The target is an HTH tetR-type domain-containing protein.

Target sequence: MPTPESEPARPHRLPAAEGVTGPVPGTGPGGAAQPVRALADRKRQPSGDEARGRAMRAAISAIAEKGTAAVRMSDIAARAGMSTGHILYHFGKKDRLLLEVLAWSEADLGARFQQAADEAASPAEKLALFVRYYLPRHQGDERYALWTQVLAQRHDDAGRHLLTALSDAWEERLEAILREGQALGRFAAVDPSEFVIRAVAMLNGLSGDVMFGRSRWQHASAHSFALSALERELRPGGRA

Starting nanobody, numbered sequentially along the chain: EVQLVESGGGLVQAGGSLRLSCVASGINANLYFMAWYRQPPGNERDWVATIYLDITVYADSVKGRFTVSRDNAKNTLYLQMNSLEPEDTATYYCWDNNREIWGQGTLVTVSS

Backbone model:
């Protein structure tokens, strides 16, 4: 796995976990979730969108300092070198901007995950990467907070379907890892869809514990605890 | 102020194709978070597709037949509609999610 110095640098204000609000109904039927490969083939920011990218990074920075509840559009504008009027004109009110920040940051995280997974030597390594990218890094993880706030907002159809597609992308990544490992004879022949449902439910529950500062595992991390459970279920060779 | 103008609608036989355009005009127009909706005769508007950056999402009824795309240089959003069915008959609208504005709509009629 990555060396201590080579662990992928990520926007540290945005956490790895996406579905941390307990029972996130994150696997909605949604429109076609984009295939994991399609998301990985995209740039983290579209070419020619550097000004919007600056505004998005400014939003992430402001959220990291003040939290999603306290951050104001003026805080974001100041960090981006824009007037508040310009931010409102381009993005609308805070709730709409937060959905865009979430979508942008999730696309970026997904691309980084796919790059790391493409370099992994085995499906087991990809599974470990998935868990690391999925779970929050620490209490107060801003990505978890952002997901929670955006999920609590009212959305029109376009927004709801975008939000569903973001959640579906992570489930599709996990399913792809499982199917690869099964095709190679490295993972047990569990039903891929049922495995994904169980795994995501467990990961979401553990994400909540991390965010609340509940460290009930007697091992190094929620990551190693979750990975142990998943690997036990995927162990080939027998009925347990 | 941004305005959205759809075009490209018309009469087409079932199985045919059309490409709709939505041109955004005005200072600082952009098309980063957009959607297509349609309103069948006598019915409410239904969501068709969403595009945000490079992410596209489609209603189940159009998946595989419709493709949304964007040309930022022309400030134009497209909806390519293939394998059209009579049930696709509707007025099609583009929607700018951030500014909460609709275009005027363009009528698509699919004859059987």

The structures and binding effects described here, however plausible, are computed predictions rather than measurements.

## Candidate 1: N98→F

The substitution is N98→F in the binder's CDR3, and the predicted verdict is a loss. N98 hydrogen-bonds to target E100 and the backbone of target H90, and rests against target F91. Phenylalanine is bulkier and its side chain can form neither bond, which may explain the loss, though the candidate has no reliable pose to confirm this. The starting design remains the reference.

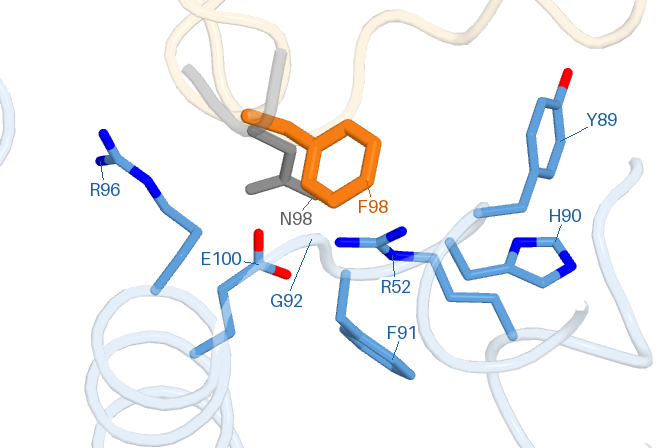
Binder N98→F, with the old side chain in gray, the new one in orange, and target residues including H90, F91 and E100 in blue. Dashes in these pictures mark polar contacts in a single prediction; the text counts only contacts that most of the models share.

## Candidate 2: D54→E and N98→S

Modeled here are D54→E in CDR2 and N98→S in CDR3, and together they appear to enhance binding. Binder position 54 makes no lasting contact before or after. The smaller S98 keeps the hydrogen bond to target E100 but gives up target H90 and F91, and the binder shifts. Serine may let the loop settle more comfortably, but neither substitution can be credited alone. Both enter the new reference.

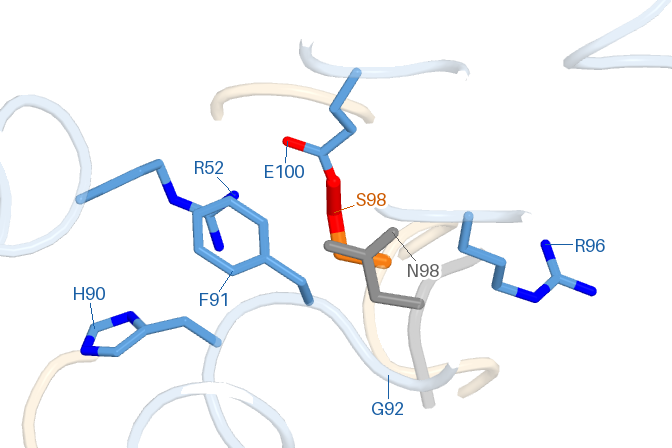
Binder N98→S beside target R52, H90, F91 and E100.

## Candidate 3: N30→G

With N30→G in CDR1, predicted binding improves. N30 hydrogen-bonds to target R52, whereas glycine has no side chain and no stable contact. The pose adjusts, so that binder F33 now lies against target A158 and binder N97 bonds to target D156. Releasing one CDR1 contact plausibly allows a better fit elsewhere. G30 is carried forward.

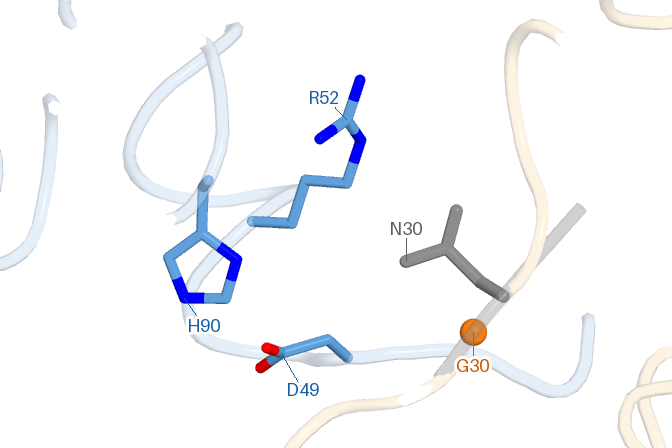
Binder N30→G with target D49, R52 and H90.

## Candidate 4: N28→H

The calculations indicate that N28→H in CDR1 is roughly neutral toward complex formation. N28 only grazes target H86, Y89 and H90, while the histidine ring packs against the latter two. Elsewhere, binder S98 loses a hydrogen bond that it makes to target R52 in the reference. The gain and loss may cancel, and the reference keeps N28.

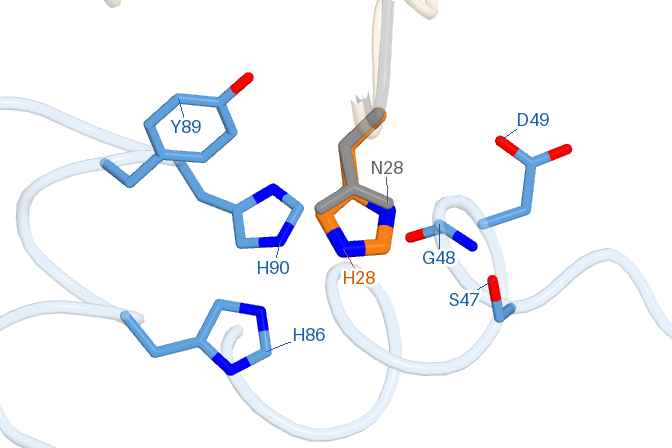
Binder N28→H near target H86, Y89 and H90.

## Candidate 5: L53→I and N97→D

Per the model, binding after L53→I in CDR2 and N97→D in CDR3 falls far below the reference. L53 ordinarily leans on target W104, and N97 hydrogen-bonds to target R96 and D156. The candidate cannot be placed with confidence. Aspartate would bring a negative charge next to D156, and isoleucine's branching might fit W104 less well, but the two effects cannot be separated. Neither substitution is kept.

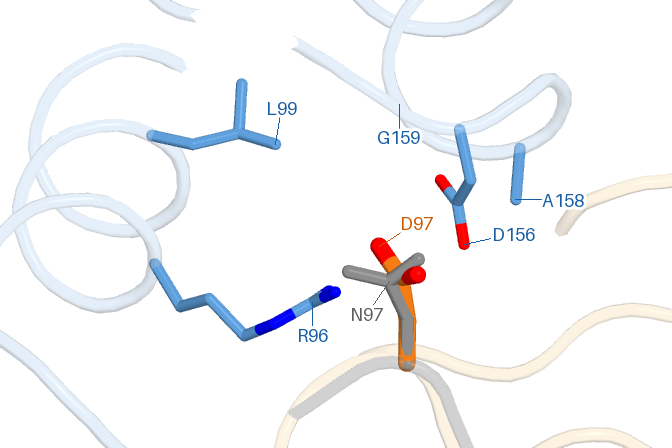
Binder N97→D, laid onto the reference pose, with target R96, L99 and D156.

## Candidate 6: T56→K

T56→K, placed in the reference's CDR2, leaves predicted binding about where it is. T56 has no persistent contact with the target, and the longer lysine merely brushes target P15. The position seems too peripheral for the added charge to matter, and T56 stays.

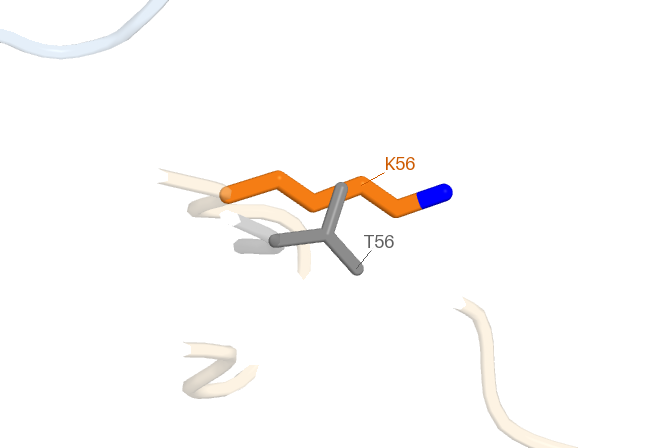
Binder T56→K, with no target residue near enough to draw.

## Candidate 7: N97→W

For N97→W in CDR3, the computed verdict is neutral. Tryptophan preserves the backbone hydrogen bond to target R96 and still bonds to target D156. It exchanges asparagine's side-chain bond to R96 for packing against target R96, L99 and E100. There appears to be room for a large ring, though this one may only repay the bond it displaces. The reference is unchanged.

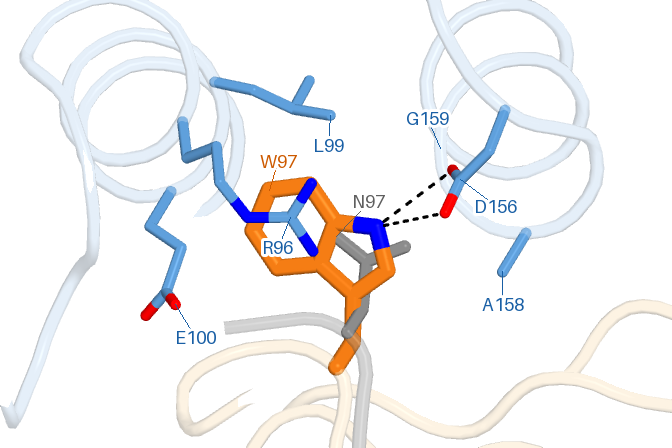
Binder N97→W among target R96, L99, E100 and D156.

## Candidate 8: N97→Y

This candidate models N97→Y, which appears to strengthen binding. The backbone bond to target R96 survives, while asparagine's side-chain bonds to target R96 and D156 give way to packing against R96, L99, D156 and G159. Since tryptophan brings no gain, an aromatic ring alone seems insufficient. Tyrosine's narrower shape may better suit the surface around D156 and G159. Y97 joins G30, E54 and S98 in the reference.

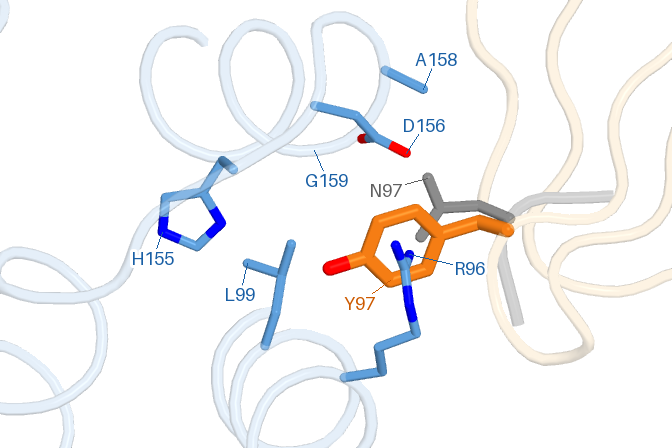
Binder N97→Y among target R96, L99, D156 and G159.

## Candidate 9: Y97→Q and S98→Q

With Y97→Q and S98→Q in CDR3, predicted binding suffers badly. In the reference, Y97 supplies ring packing, while S98 hydrogen-bonds to target R52 and E100 and sits against target F91. No dependable pose emerges for the candidate. Glutamine probably gives up the flat packing surface at 97 and crowds the site at 98, although their shares of the loss are unknown. Both are dropped.

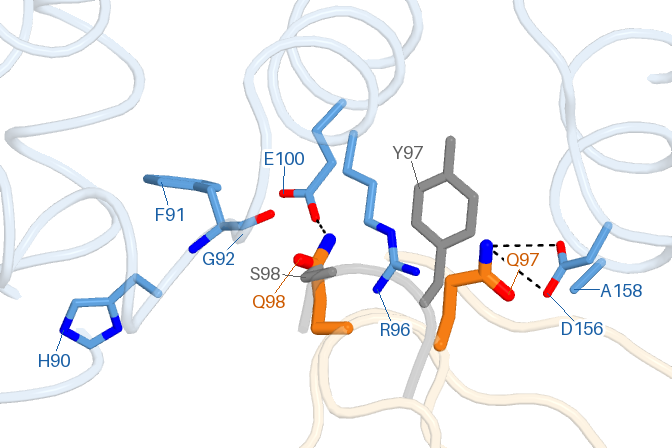
Binder Y97→Q and S98→Q with target F91, R96, E100 and D156.

## Candidate 10: I27→Q and S98→R

The calculations indicate that I27→Q in CDR1 and S98→R in CDR3 together strongly disfavor complex formation. Q27 loses the backbone hydrogen bond that I27 makes to target Y89. R98 packs against target H90 and F91 and bonds to the H90 backbone, but it forfeits serine's two hydrogen bonds and puts a positive charge near target R52. Binder Y37 also loses its packing against target A158. Charge repulsion and a loosened CDR1 may both contribute, and the reference stands.

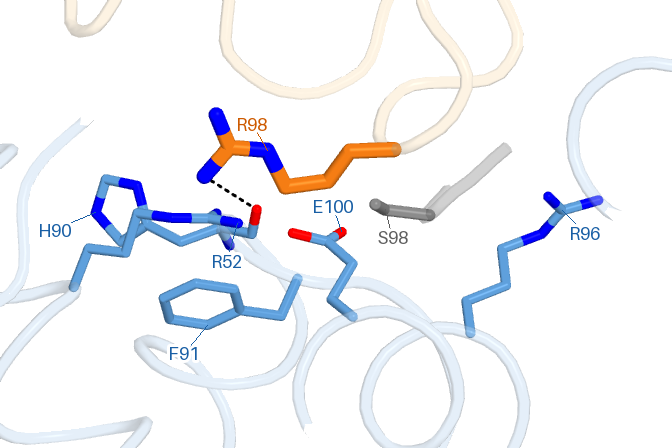
Binder S98→R beside target R52, H90, F91 and E100.

## Candidate 11: Y97→N and S98→N

After Y97→N and S98→N, which restore the starting CDR3, modeled binding moves sharply downward from the reference. N97 retains only the backbone bond to target R96, and N98 only the bond to target E100. Packing also disappears between binder N28 and target H90, and between binder Y37 and target A158. Those remaining bonds apparently cannot replace the close fit of the tyrosine and serine, which both stay in the reference.

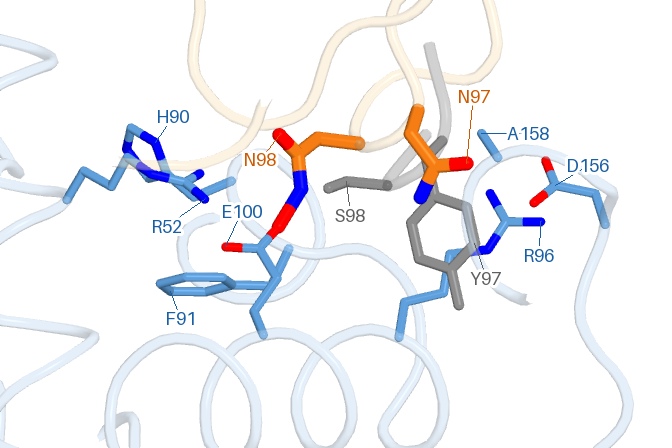
Binder Y97→N and S98→N with target R52, F91, R96, E100 and D156.

## Candidate 12: Y52→R and E100→D

Y52→R in CDR2 and E100→D in CDR3, placed in the reference, shift predicted binding very unfavorably. Binder Y52 bonds to the backbone of target E100 and packs against that residue, A103 and L162. The binder's own E100 forms a salt bridge with target R96. The candidate's pose is uncertain, but arginine is probably ill suited to a partly hydrophobic patch, and the shorter aspartate may struggle to reach R96. Neither is adopted.

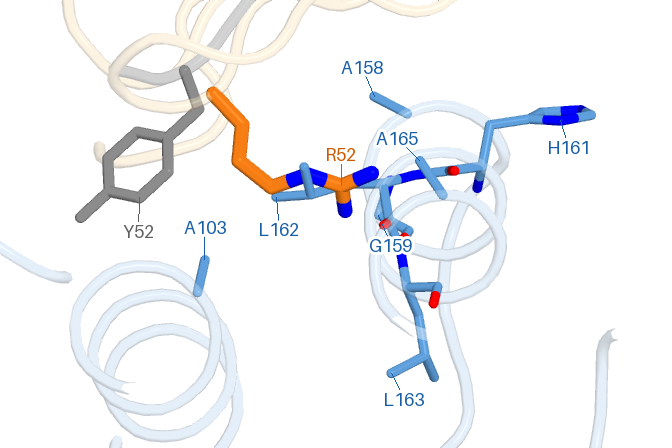
Binder Y52→R, laid onto the reference pose, with target A103, H161, L162 and A165.

## Candidate 13: S98→T

The substitution is S98→T alone, and the predicted verdict is a large loss. Threonine keeps the contacts with target F91 and E100 but lacks the bond to target R52, and the binder moves. In CDR1, the backbone bond to target Y89 passes from I27 to N28, A29 comes to rest on Y89, and N28 leaves target H90. Binder Y37 no longer packs against target A158.

The R52 bond also disappears with N28→H at no net cost, so its absence is unlikely to be the whole explanation. Threonine's extra methyl group may disturb how the binder sits. S98 is retained.

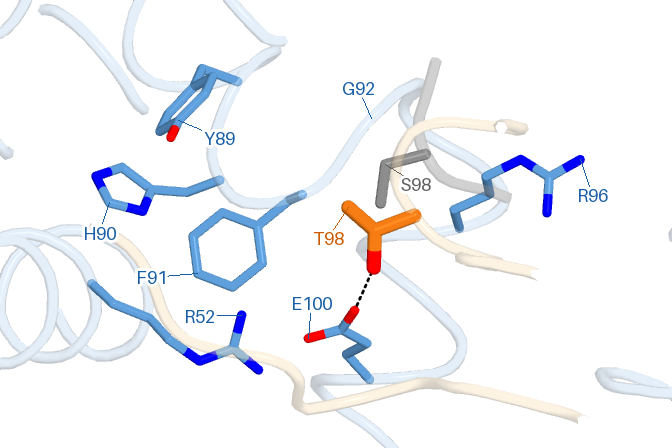
Binder S98→T near target R52, Y89, H90, F91 and E100.

## Candidate 14: Y97→N and S98→T

Modeled together, Y97→N and S98→T appear to impair binding severely. N97 recovers its side-chain bonds to target R96 and D156 but lacks tyrosine's packing. T98 again contacts target F91 and E100 without bonding to R52, and binder N28 parts from target H90. Threonine alone already produces a large loss, so the cost of N97 cannot be read from this pair. The reference holds.

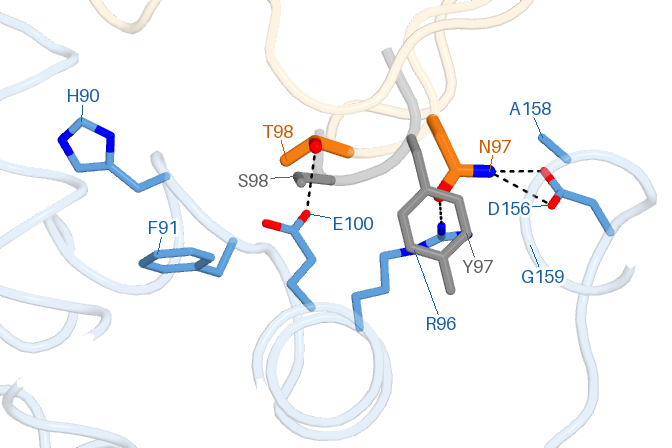
Binder Y97→N and S98→T with target F91, R96, E100 and D156.

## Candidate 15: F33→R and T50→W

With F33→R in CDR1 and T50→W in CDR2, expected binding suffers heavily. F33 lies against target L99 and L162, while T50 only lightly meets target A158 and L162. The model finds no convincing placement for the candidate. Arginine would put a charge against two leucines, and tryptophan may be too large for the space at 50. Either could be responsible, and both are left out.

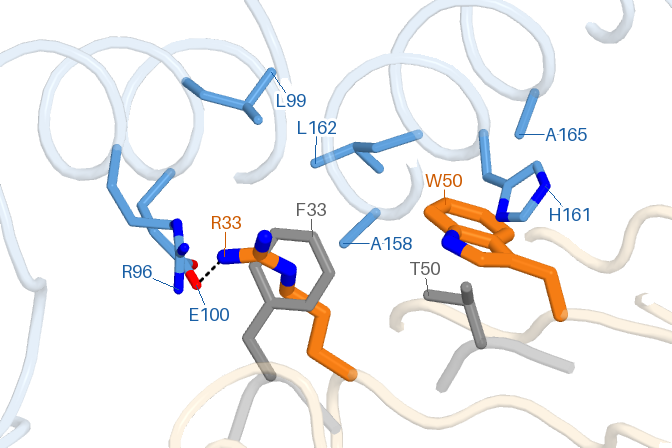
Binder F33→R and T50→W with target L99, A158 and L162.

## The resulting design

The best design is candidate 8, which carries N30→G, D54→E, N97→Y and N98→S. It is predicted to bind far better than the starting nanobody, and its interface is modeled with confidence.

Final sequence: EVQLVESGGGLVQAGGSLRLSCVASGINAGLYFMAWYRQPPGNERDWVATIYLEITVYADSVKGRFTVSRDNAKNTLYLQMNSLEPEDTATYYCWDYSREIWGQGTLVTVSS

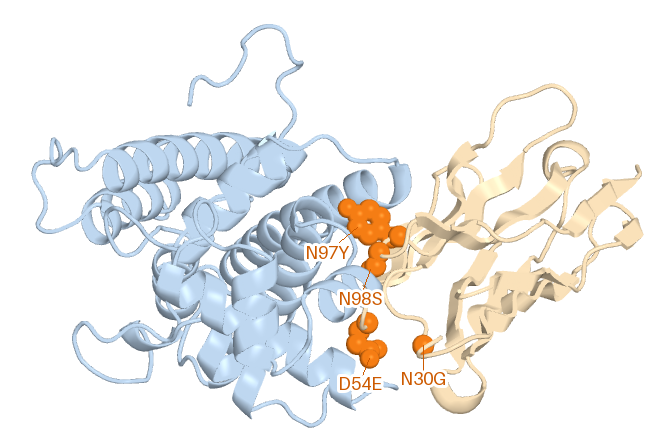
The whole final complex, with the target in pale blue, the binder in pale orange and the side chains that differ from the start as orange spheres.

## What this target wants from a binder

The predictions favor a CDR3 that pairs a well-fitted ring with a very small polar neighbor. At binder position 97, tyrosine packs across target R96, L99, D156 and G159 and does better than asparagine or tryptophan. At 98, serine fits against target F91 while bonding to target R52 and E100. On either side, binder W95 bonds to target D156, and the acidic binder E100 pairs with target R96.

Aromatic and hydrophobic side chains carry much of the remaining modeled interface. Binder F33, Y52 and I55 gather around target L162, binder L53 meets target W104, and framework residues Y37 and W47 cover target D157 and A158. In CDR1, the I27 backbone, N28 and Y32 engage target Y89, H90 and R52, respectively, and glycine is favored over asparagine at 30. Binder positions 54 and 56 make little or no contact.

The clearest thing to avoid is a side chain larger than serine at 98, even threonine. On weaker evidence, drawn only from paired substitutions, the predictions also argue against a negative charge at 97 beside target D156, a positive charge at 98 beside target R52, and arginine in place of the rings at 33 and 52.